# Substitutions in a minibinder against CheW

The target is CheW from Spartinivicinus, a chemotaxis protein of the family that couples bacterial chemoreceptors to the kinase CheA. The binder is a helical miniprotein of 66 residues.

Target sequence: MITTHQPAAPEQKTLATLVEGRYVLHFMVADVQCCLPVDHIKRIITLADLFKTPKAPSYMVGMLNLHGQAIPIIDPCMYLQLGTPKPYSIETTIIICRYNKHLFGIAVGQVMDIDILGSENLQYIESKHSPFIGTVNFNKTISFILDVKYLAQSCETI

Starting binder sequence: SIKEILKKMDLKKEKNQEFLLGIGAAVKDDPELKKKFKEIIEELIEQTDDKTVKAILKFYRYKISQ

The site centres on the target strand from Lys42 to Thr46. It extends to Tyr23, Val38, Asp39 and Ile41, to Leu66 and His67, and to a strand carrying Asp113 and Ile114. The binder meets it with helix 2, the loop before that helix, and helix 4.

All structures and outcomes here are computed predictions, with no affinity measurements behind them. Each candidate makes a single substitution in the current lead, which is initially the starting design, and is compared with that lead.

## Helix 2 at the central strand

Candidate 1, p.Gln17Asn, is predicted to impair binding severely. In the current lead, the binder's Gln17 hydrogen-bonds to the backbone of target Ile44. Asparagine has the same amide on a side chain one carbon shorter, and with it the binder cannot be placed reliably on the target. The amide may simply fall short of the strand.

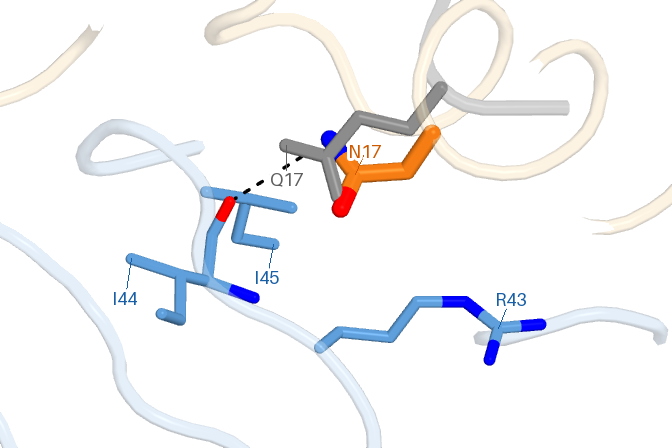
Binder p.Gln17Asn beside target Arg43, Ile44 and Ile45, with the old side chain in gray, the new one in orange and target residues in blue. The close-ups each come from a single predicted structure, whose polar contacts are dashed; a bond that most other predictions lack is treated as absent in the text.

Candidate 2 introduces p.Glu14Arg, which is expected to hurt badly. The binder's Glu14 forms a salt bridge with target Arg43, hydrogen-bonds to His67 and rests against Ile45 and Leu66. The arginine variant yields no trustworthy complex, plausibly because a favorable charge pair gives way to two positive groups facing each other.

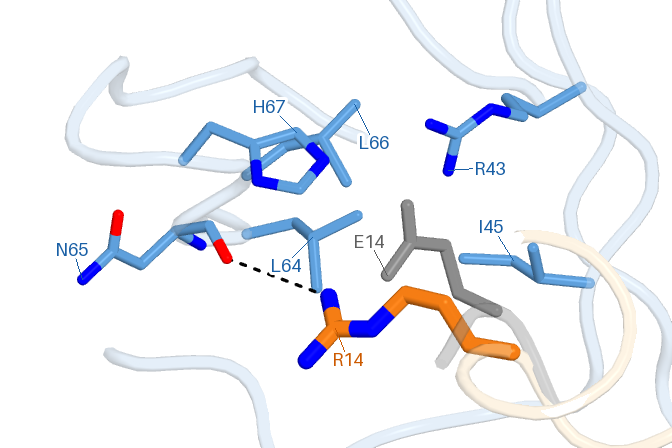
Binder p.Glu14Arg with target Arg43, Ile45, Leu66 and His67.

## Helix 4 near Val38 and Ile41

With p.Lys63Glu, candidate 3 scores below the current lead. The binder's Lys63 only grazes target Val38, Asp39 and Ile41, and glutamate keeps no lasting contact at all. Light contacts can still reflect a useful electrostatic match: the acidic Asp39 probably favors a nearby lysine over another carboxylate.

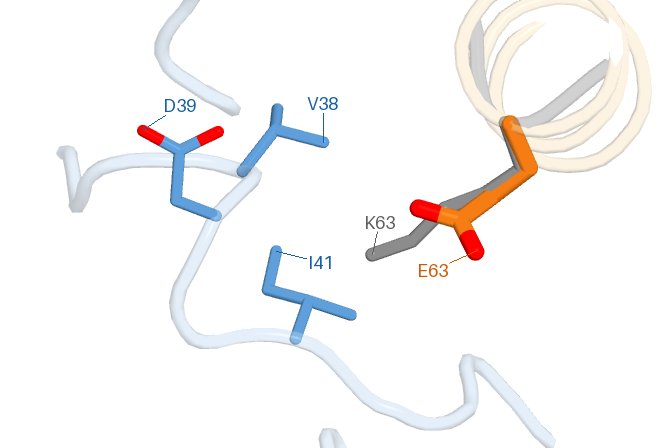
Binder p.Lys63Glu near target Val38, Asp39 and Ile41.

Candidate 4 carries p.Phe59Glu and scores far below the current lead. The ring of the binder's Phe59 lies against target Val38, Ile41, Lys42 and Ile44, a largely nonpolar patch. With glutamate, the binding arrangement becomes uncertain. The likely cost is twofold, since the ring's packing disappears and a charge would have to shed water to occupy its place.

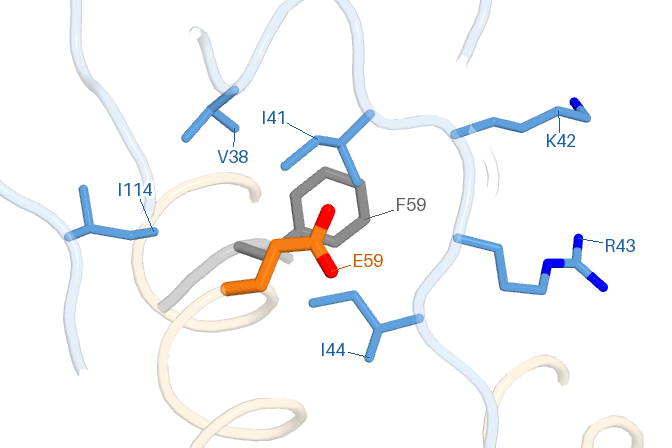
Binder p.Phe59Glu among target Val38, Ile41, Lys42, Ile44 and Ile114.

## The loop and helix 2 along Ile44 to Thr46

In candidate 5, p.Lys12Glu is predicted to weaken binding sharply. The binder's Lys12 leans on target Thr46 and shares a backbone-to-backbone hydrogen bond with it. Glutamate could in principle make the same bond, so the old contacts do not fully explain why no dependable complex emerges. Repulsion from the target's nearby Glu91 is one possibility.

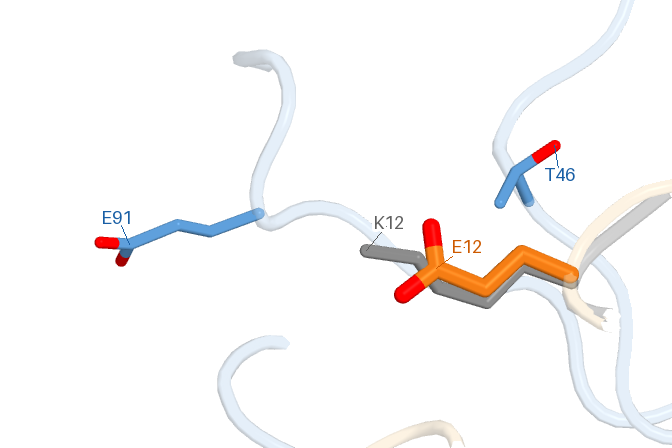
Binder p.Lys12Glu with target Thr46 and Glu91.

Candidate 6, p.Gln17Leu, is expected to hurt greatly. Leucine has no side-chain group that can replace the hydrogen bond from the binder's Gln17 to the backbone of target Ile44, and the binder's position is left unresolved. Although the neighboring target residues include isoleucines, the partner here is a polar backbone, which a hydrocarbon side chain would leave unsatisfied.

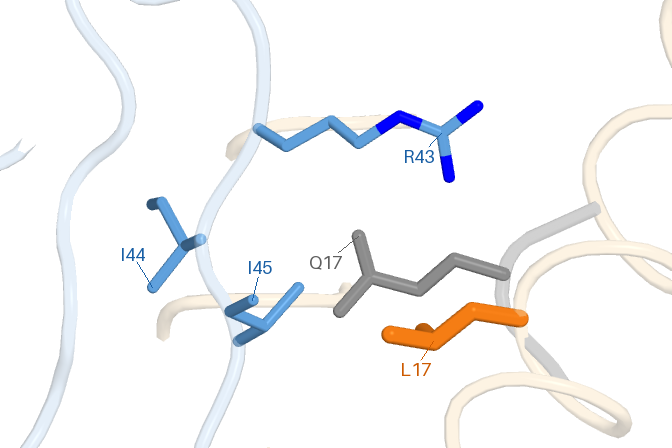
Binder p.Gln17Leu beside target Arg43, Ile44 and Ile45.

## The face of helix 4

Candidate 7 makes p.Phe59Ala and scores below the current lead. The broad packing of the binder's Phe59 shrinks to glancing contact with target Val38 and Ile114. Elsewhere, binder Gln17 settles against target Arg43 and binder Lys63 against Val38, while binder Lys12 loses its packing with Thr46. These adjustments apparently cannot replace the ring, although the predicted loss is milder than with glutamate.

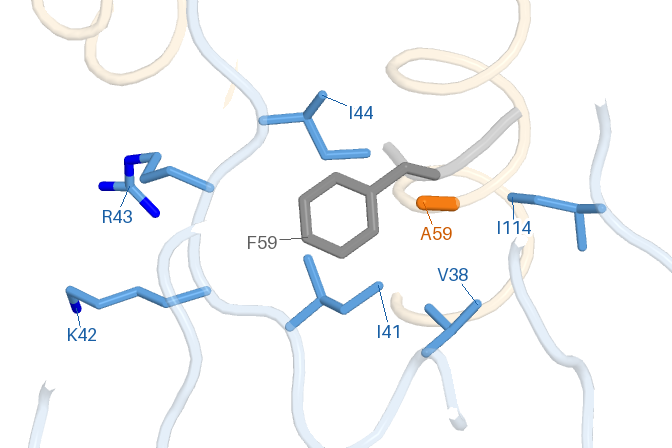
Binder p.Phe59Ala among target Val38, Ile41, Lys42, Ile44 and Ile114.

The substitution in candidate 8, p.Tyr62Phe, is predicted to impair binding. The binder's Tyr62 lies against target Tyr23, Val38 and Asp39 and hydrogen-bonds to Asp39. Phenylalanine still meets Tyr23 and Val38 but loses Asp39. New packing of binder Ala55 with target Val111, and of binder Lys58 with Asp113, does not make up the difference. When an aromatic ring occupies this position, its hydroxyl seems to matter.

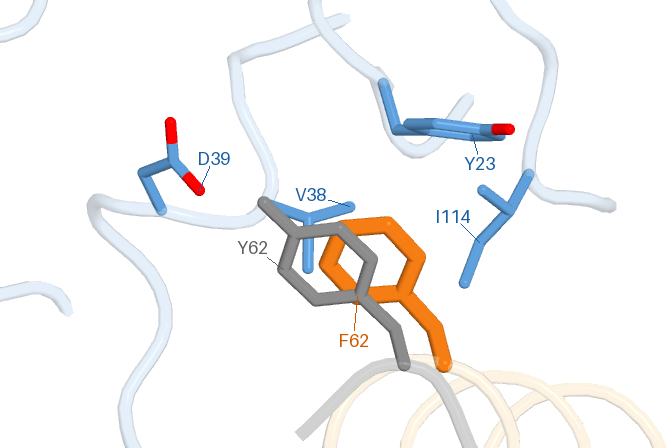
Binder p.Tyr62Phe with target Tyr23, Val38, Asp39 and Ile114.

Candidate 9, p.Ile56Leu, scores far below the current lead. The binder's Ile56 sits against target Ile44, whereas the leucine variant has no well-defined placement. The two side chains have the same formula and differ in where they branch. The contact alone does not explain so large an effect, but it may point to a tight fit, either with the target or within the binder.

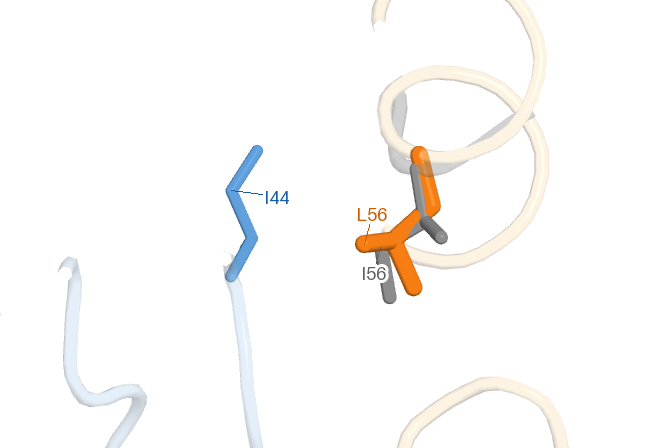
Binder p.Ile56Leu next to target Ile44.

Candidate 10, p.Thr52Met, is predicted to improve binding. The binder's Thr52 only brushes target Thr93, Gln110 and Val111. Methionine reaches the central strand and lies across Ile44, Ile45 and Thr46, as well as Thr93. Its long, flexible, nonpolar side chain probably covers surface that the short threonine leaves open. This candidate becomes the current lead, and Met52 is carried forward.

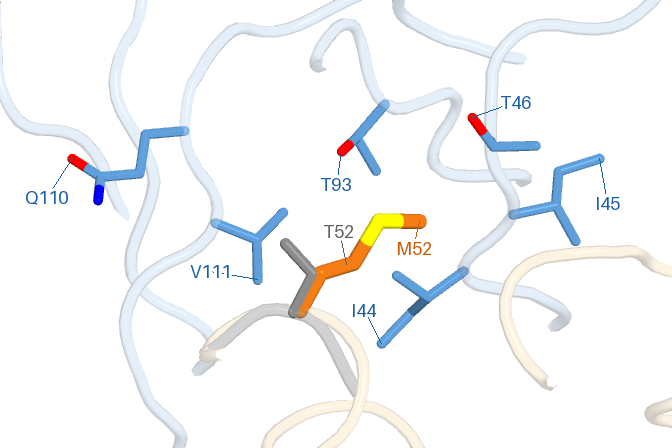
Binder p.Thr52Met with target Ile44, Ile45, Thr46, Thr93, Gln110 and Val111.

## Helix 2 at the Ile44 backbone

Candidate 11 applies p.Gln17Asn to the Met52 lead, where it is again expected to hurt severely. The hydrogen bond from the binder's Gln17 to the backbone of target Ile44 gives way to a complex that cannot be modelled with any certainty. Added packing from helix 4 evidently does not offset the shorter side chain on helix 2.

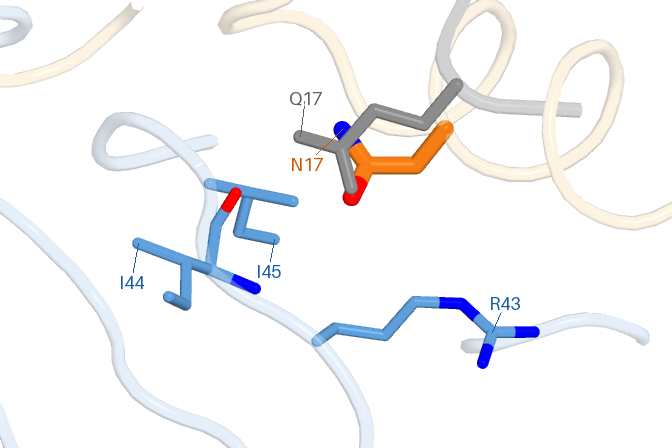
Binder p.Gln17Asn beside target Arg43, Ile44 and Ile45.

## Helix 4 beside Tyr23

With p.Tyr62Ile, candidate 12 scores above the current lead. Isoleucine at binder position 62 gives up the tyrosine's hydrogen bond and packing with target Asp39, keeps Tyr23 and Val38, and adds Ile114. The hydrogen bond is therefore dispensable in this model. Phenylalanine, tried before Met52 was present, lost that bond without gaining Ile114, which suggests that the branched shape finds a compensating nonpolar fit. The current lead now carries Met52 and Ile62.

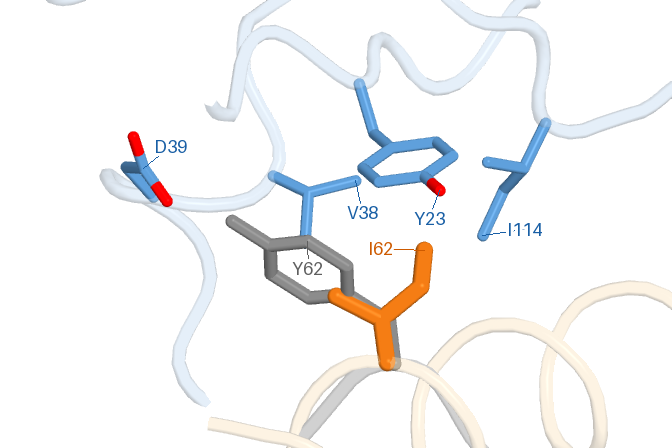
Binder p.Tyr62Ile with target Tyr23, Val38, Asp39 and Ile114.

Candidate 13 introduces p.Ile62Asp, and predicted binding falls steeply. Where the binder's Ile62 nestles against target Tyr23, Val38 and Ile114, aspartate retains only faint contact with Tyr23. A short, charged side chain offers little to this nonpolar surface, and its carboxylate may also be repelled by target Asp39.

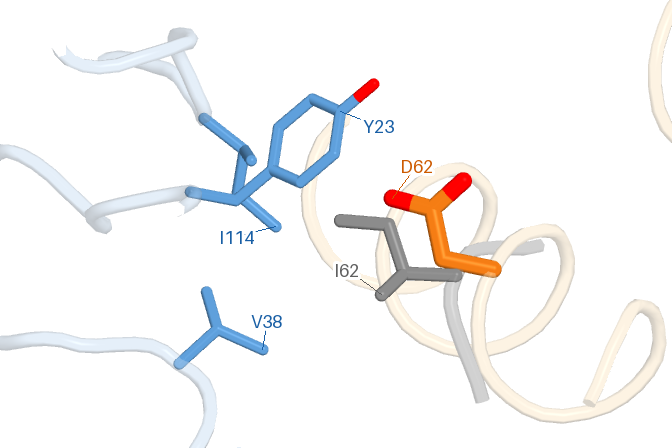
Binder p.Ile62Asp near target Tyr23, Val38 and Ile114.

## Both helices around Ile44

Candidate 14, p.Gln17Glu, is predicted to impair binding heavily. Glutamate matches the length of the binder's Gln17, yet no credible arrangement replaces the one with a hydrogen bond to the backbone of target Ile44. A carboxylate cannot donate a hydrogen bond as an amide can. Together with asparagine and leucine, this suggests that the position needs both glutamine's reach and its donor group.

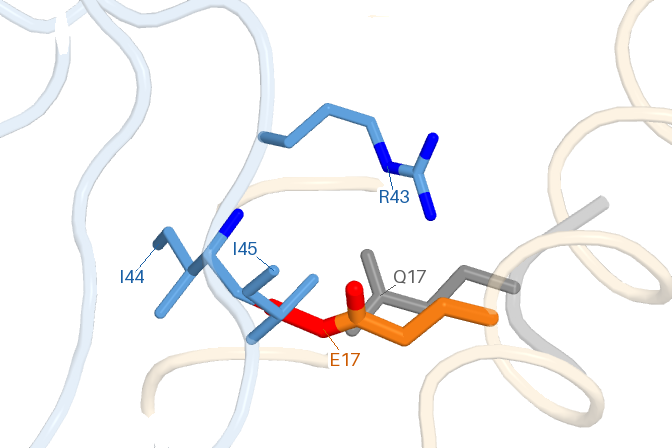
Binder p.Gln17Glu beside target Arg43, Ile44 and Ile45.

In candidate 15, p.Phe59Gln is expected to hurt a great deal. Glutamine at binder position 59 hydrogen-bonds to the backbone of target Ile41 and still lies against Ile44, but it loses the ring's packing with Val38, Ile41 and Lys42. Binder Ile62 also loses its hold on target Ile114. A new hydrogen bond appears to be poor payment for that much nonpolar contact.

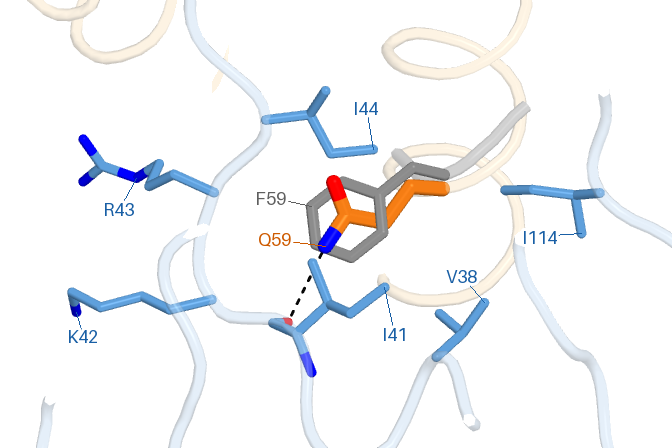
Binder p.Phe59Gln among target Val38, Ile41, Lys42, Ile44 and Ile114.

Candidate 16 places p.Phe59Ala in the lead bearing Met52 and Ile62, and scores below it. Alanine again only skims target Val38 and Ile114 in place of the ring's broad contact, while binder Lys63 gains a hydrogen bond to the backbone of target Ile41. Alanine's predicted penalty is smaller than that of glutamate or glutamine, so leaving this patch underfilled may cost less than putting a polar group into it.

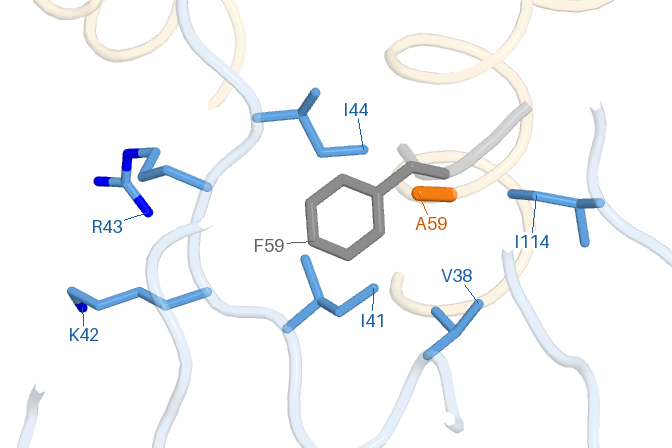
Binder p.Phe59Ala with target Val38, Ile41, Lys42, Ile44 and Ile114.

## Helix 4 near Val111, and helix 1

Candidate 17, p.Lys51Arg, scores about level with the current lead. The binder's Lys51 lightly approaches target Gln110, Val111 and Met112, and arginine lies more firmly against Val111 and Met112. The charge is unchanged, and the closer contact brings no clear predicted benefit, perhaps because it is at the rim of the site. Lys51 stays.

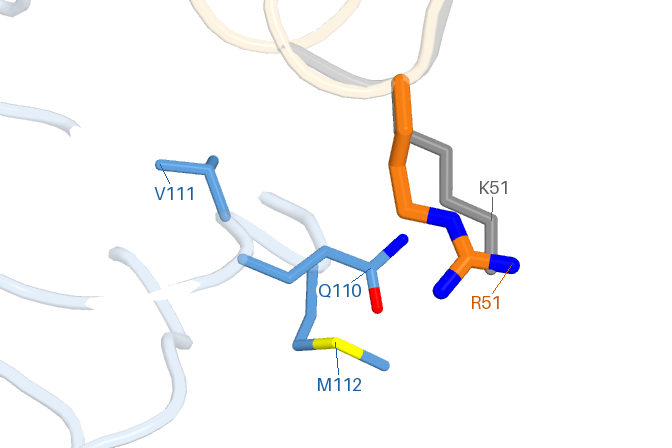
Binder p.Lys51Arg near target Gln110, Val111 and Met112.

The substitution in candidate 18, p.Ile5Lys, is expected to help. Neither isoleucine nor lysine at this position in the binder's helix 1 keeps a persistent contact with the target, so the contacts do not explain the gain. An indirect effect on the binder's fold or overall charge is conceivable. Lys5 joins Met52 and Ile62 in the current lead.

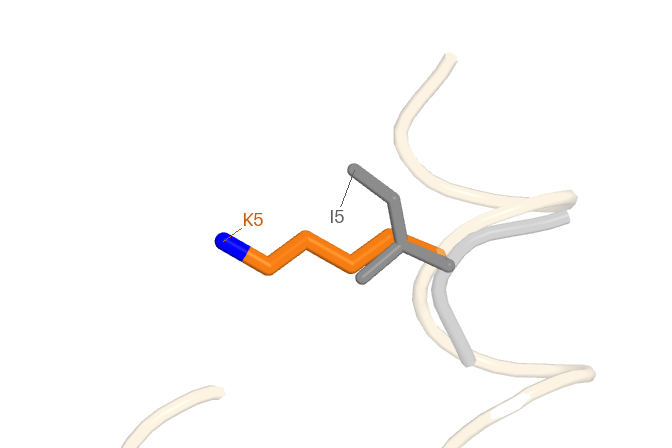
Binder p.Ile5Lys, with no target residue close enough to be drawn.

## Helix 2 along Arg43 to Ile45

Candidate 19 makes p.Gln17Asn in this lead and scores far below it. This time the binder can be placed, but its Asn17 only hovers beside target Arg43, Ile44 and Ile45, without glutamine's hydrogen bond to the Ile44 backbone. That fits the inference that asparagine is too short, and Gln17 is retained.

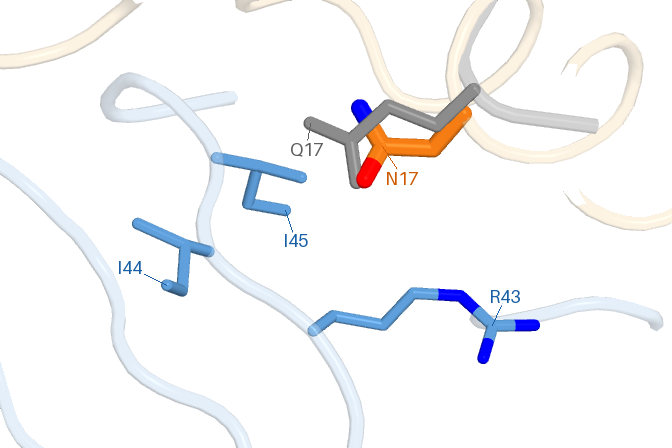
Binder p.Gln17Asn beside target Arg43, Ile44 and Ile45.

## The complex and what CheW favors

The best design overall is candidate 18, which combines p.Ile5Lys, p.Thr52Met and p.Tyr62Ile. It scores far above the starting design, and its interface is predicted with confidence.

Final binder sequence: SIKEKLKKMDLKKEKNQEFLLGIGAAVKDDPELKKKFKEIIEELIEQTDDKMVKAILKFYRIKISQ

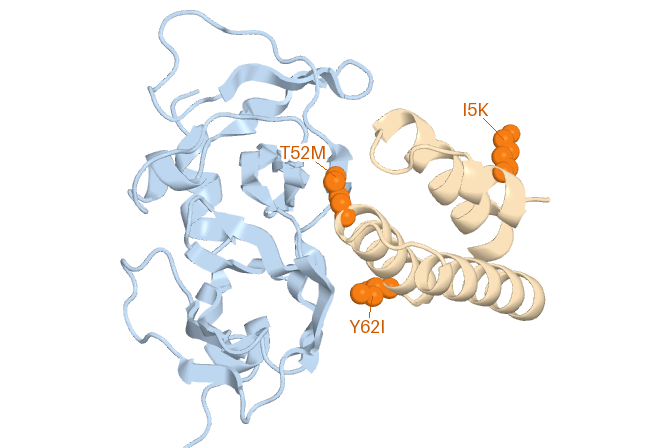
The whole final complex, with the target in pale blue, the binder in pale orange and the side chains that differ from the start as orange spheres.

The predictions favor a binder that pairs precise polar contacts from helix 2 and its preceding loop with nonpolar packing from helix 4. On the polar side, binder position 17 needs glutamine for the backbone of target Ile44. Position 14 favors an acid facing target Arg43 and His67, and position 12 favors lysine over glutamate beside Thr46. Binder Glu18 also hydrogen-bonds to target His67, though it is not varied here.

On helix 4, the predictions favor phenylalanine at 59 against target Val38, Ile41, Lys42 and Ile44, and isoleucine at 56 against Ile44. Position 52 benefits from methionine's reach to the central strand, and position 62 from a branched hydrophobe against Tyr23 and Ile114. Lysines border this face: in the final model, binder Lys63 hydrogen-bonds to the backbone of target Val38 and Ile41, and the unvaried Lys58 forms a salt bridge with Asp113. Lysine is also favored at binder position 5, for reasons the interface does not reveal.

The predictions argue against reversing the charge at binder positions 12, 14 or 63, placing polar or small side chains at 59, or putting aspartate at 62. Seemingly conservative exchanges deserve equal caution, since asparagine or glutamate at 17 and leucine at 56 are all expected to hurt severely.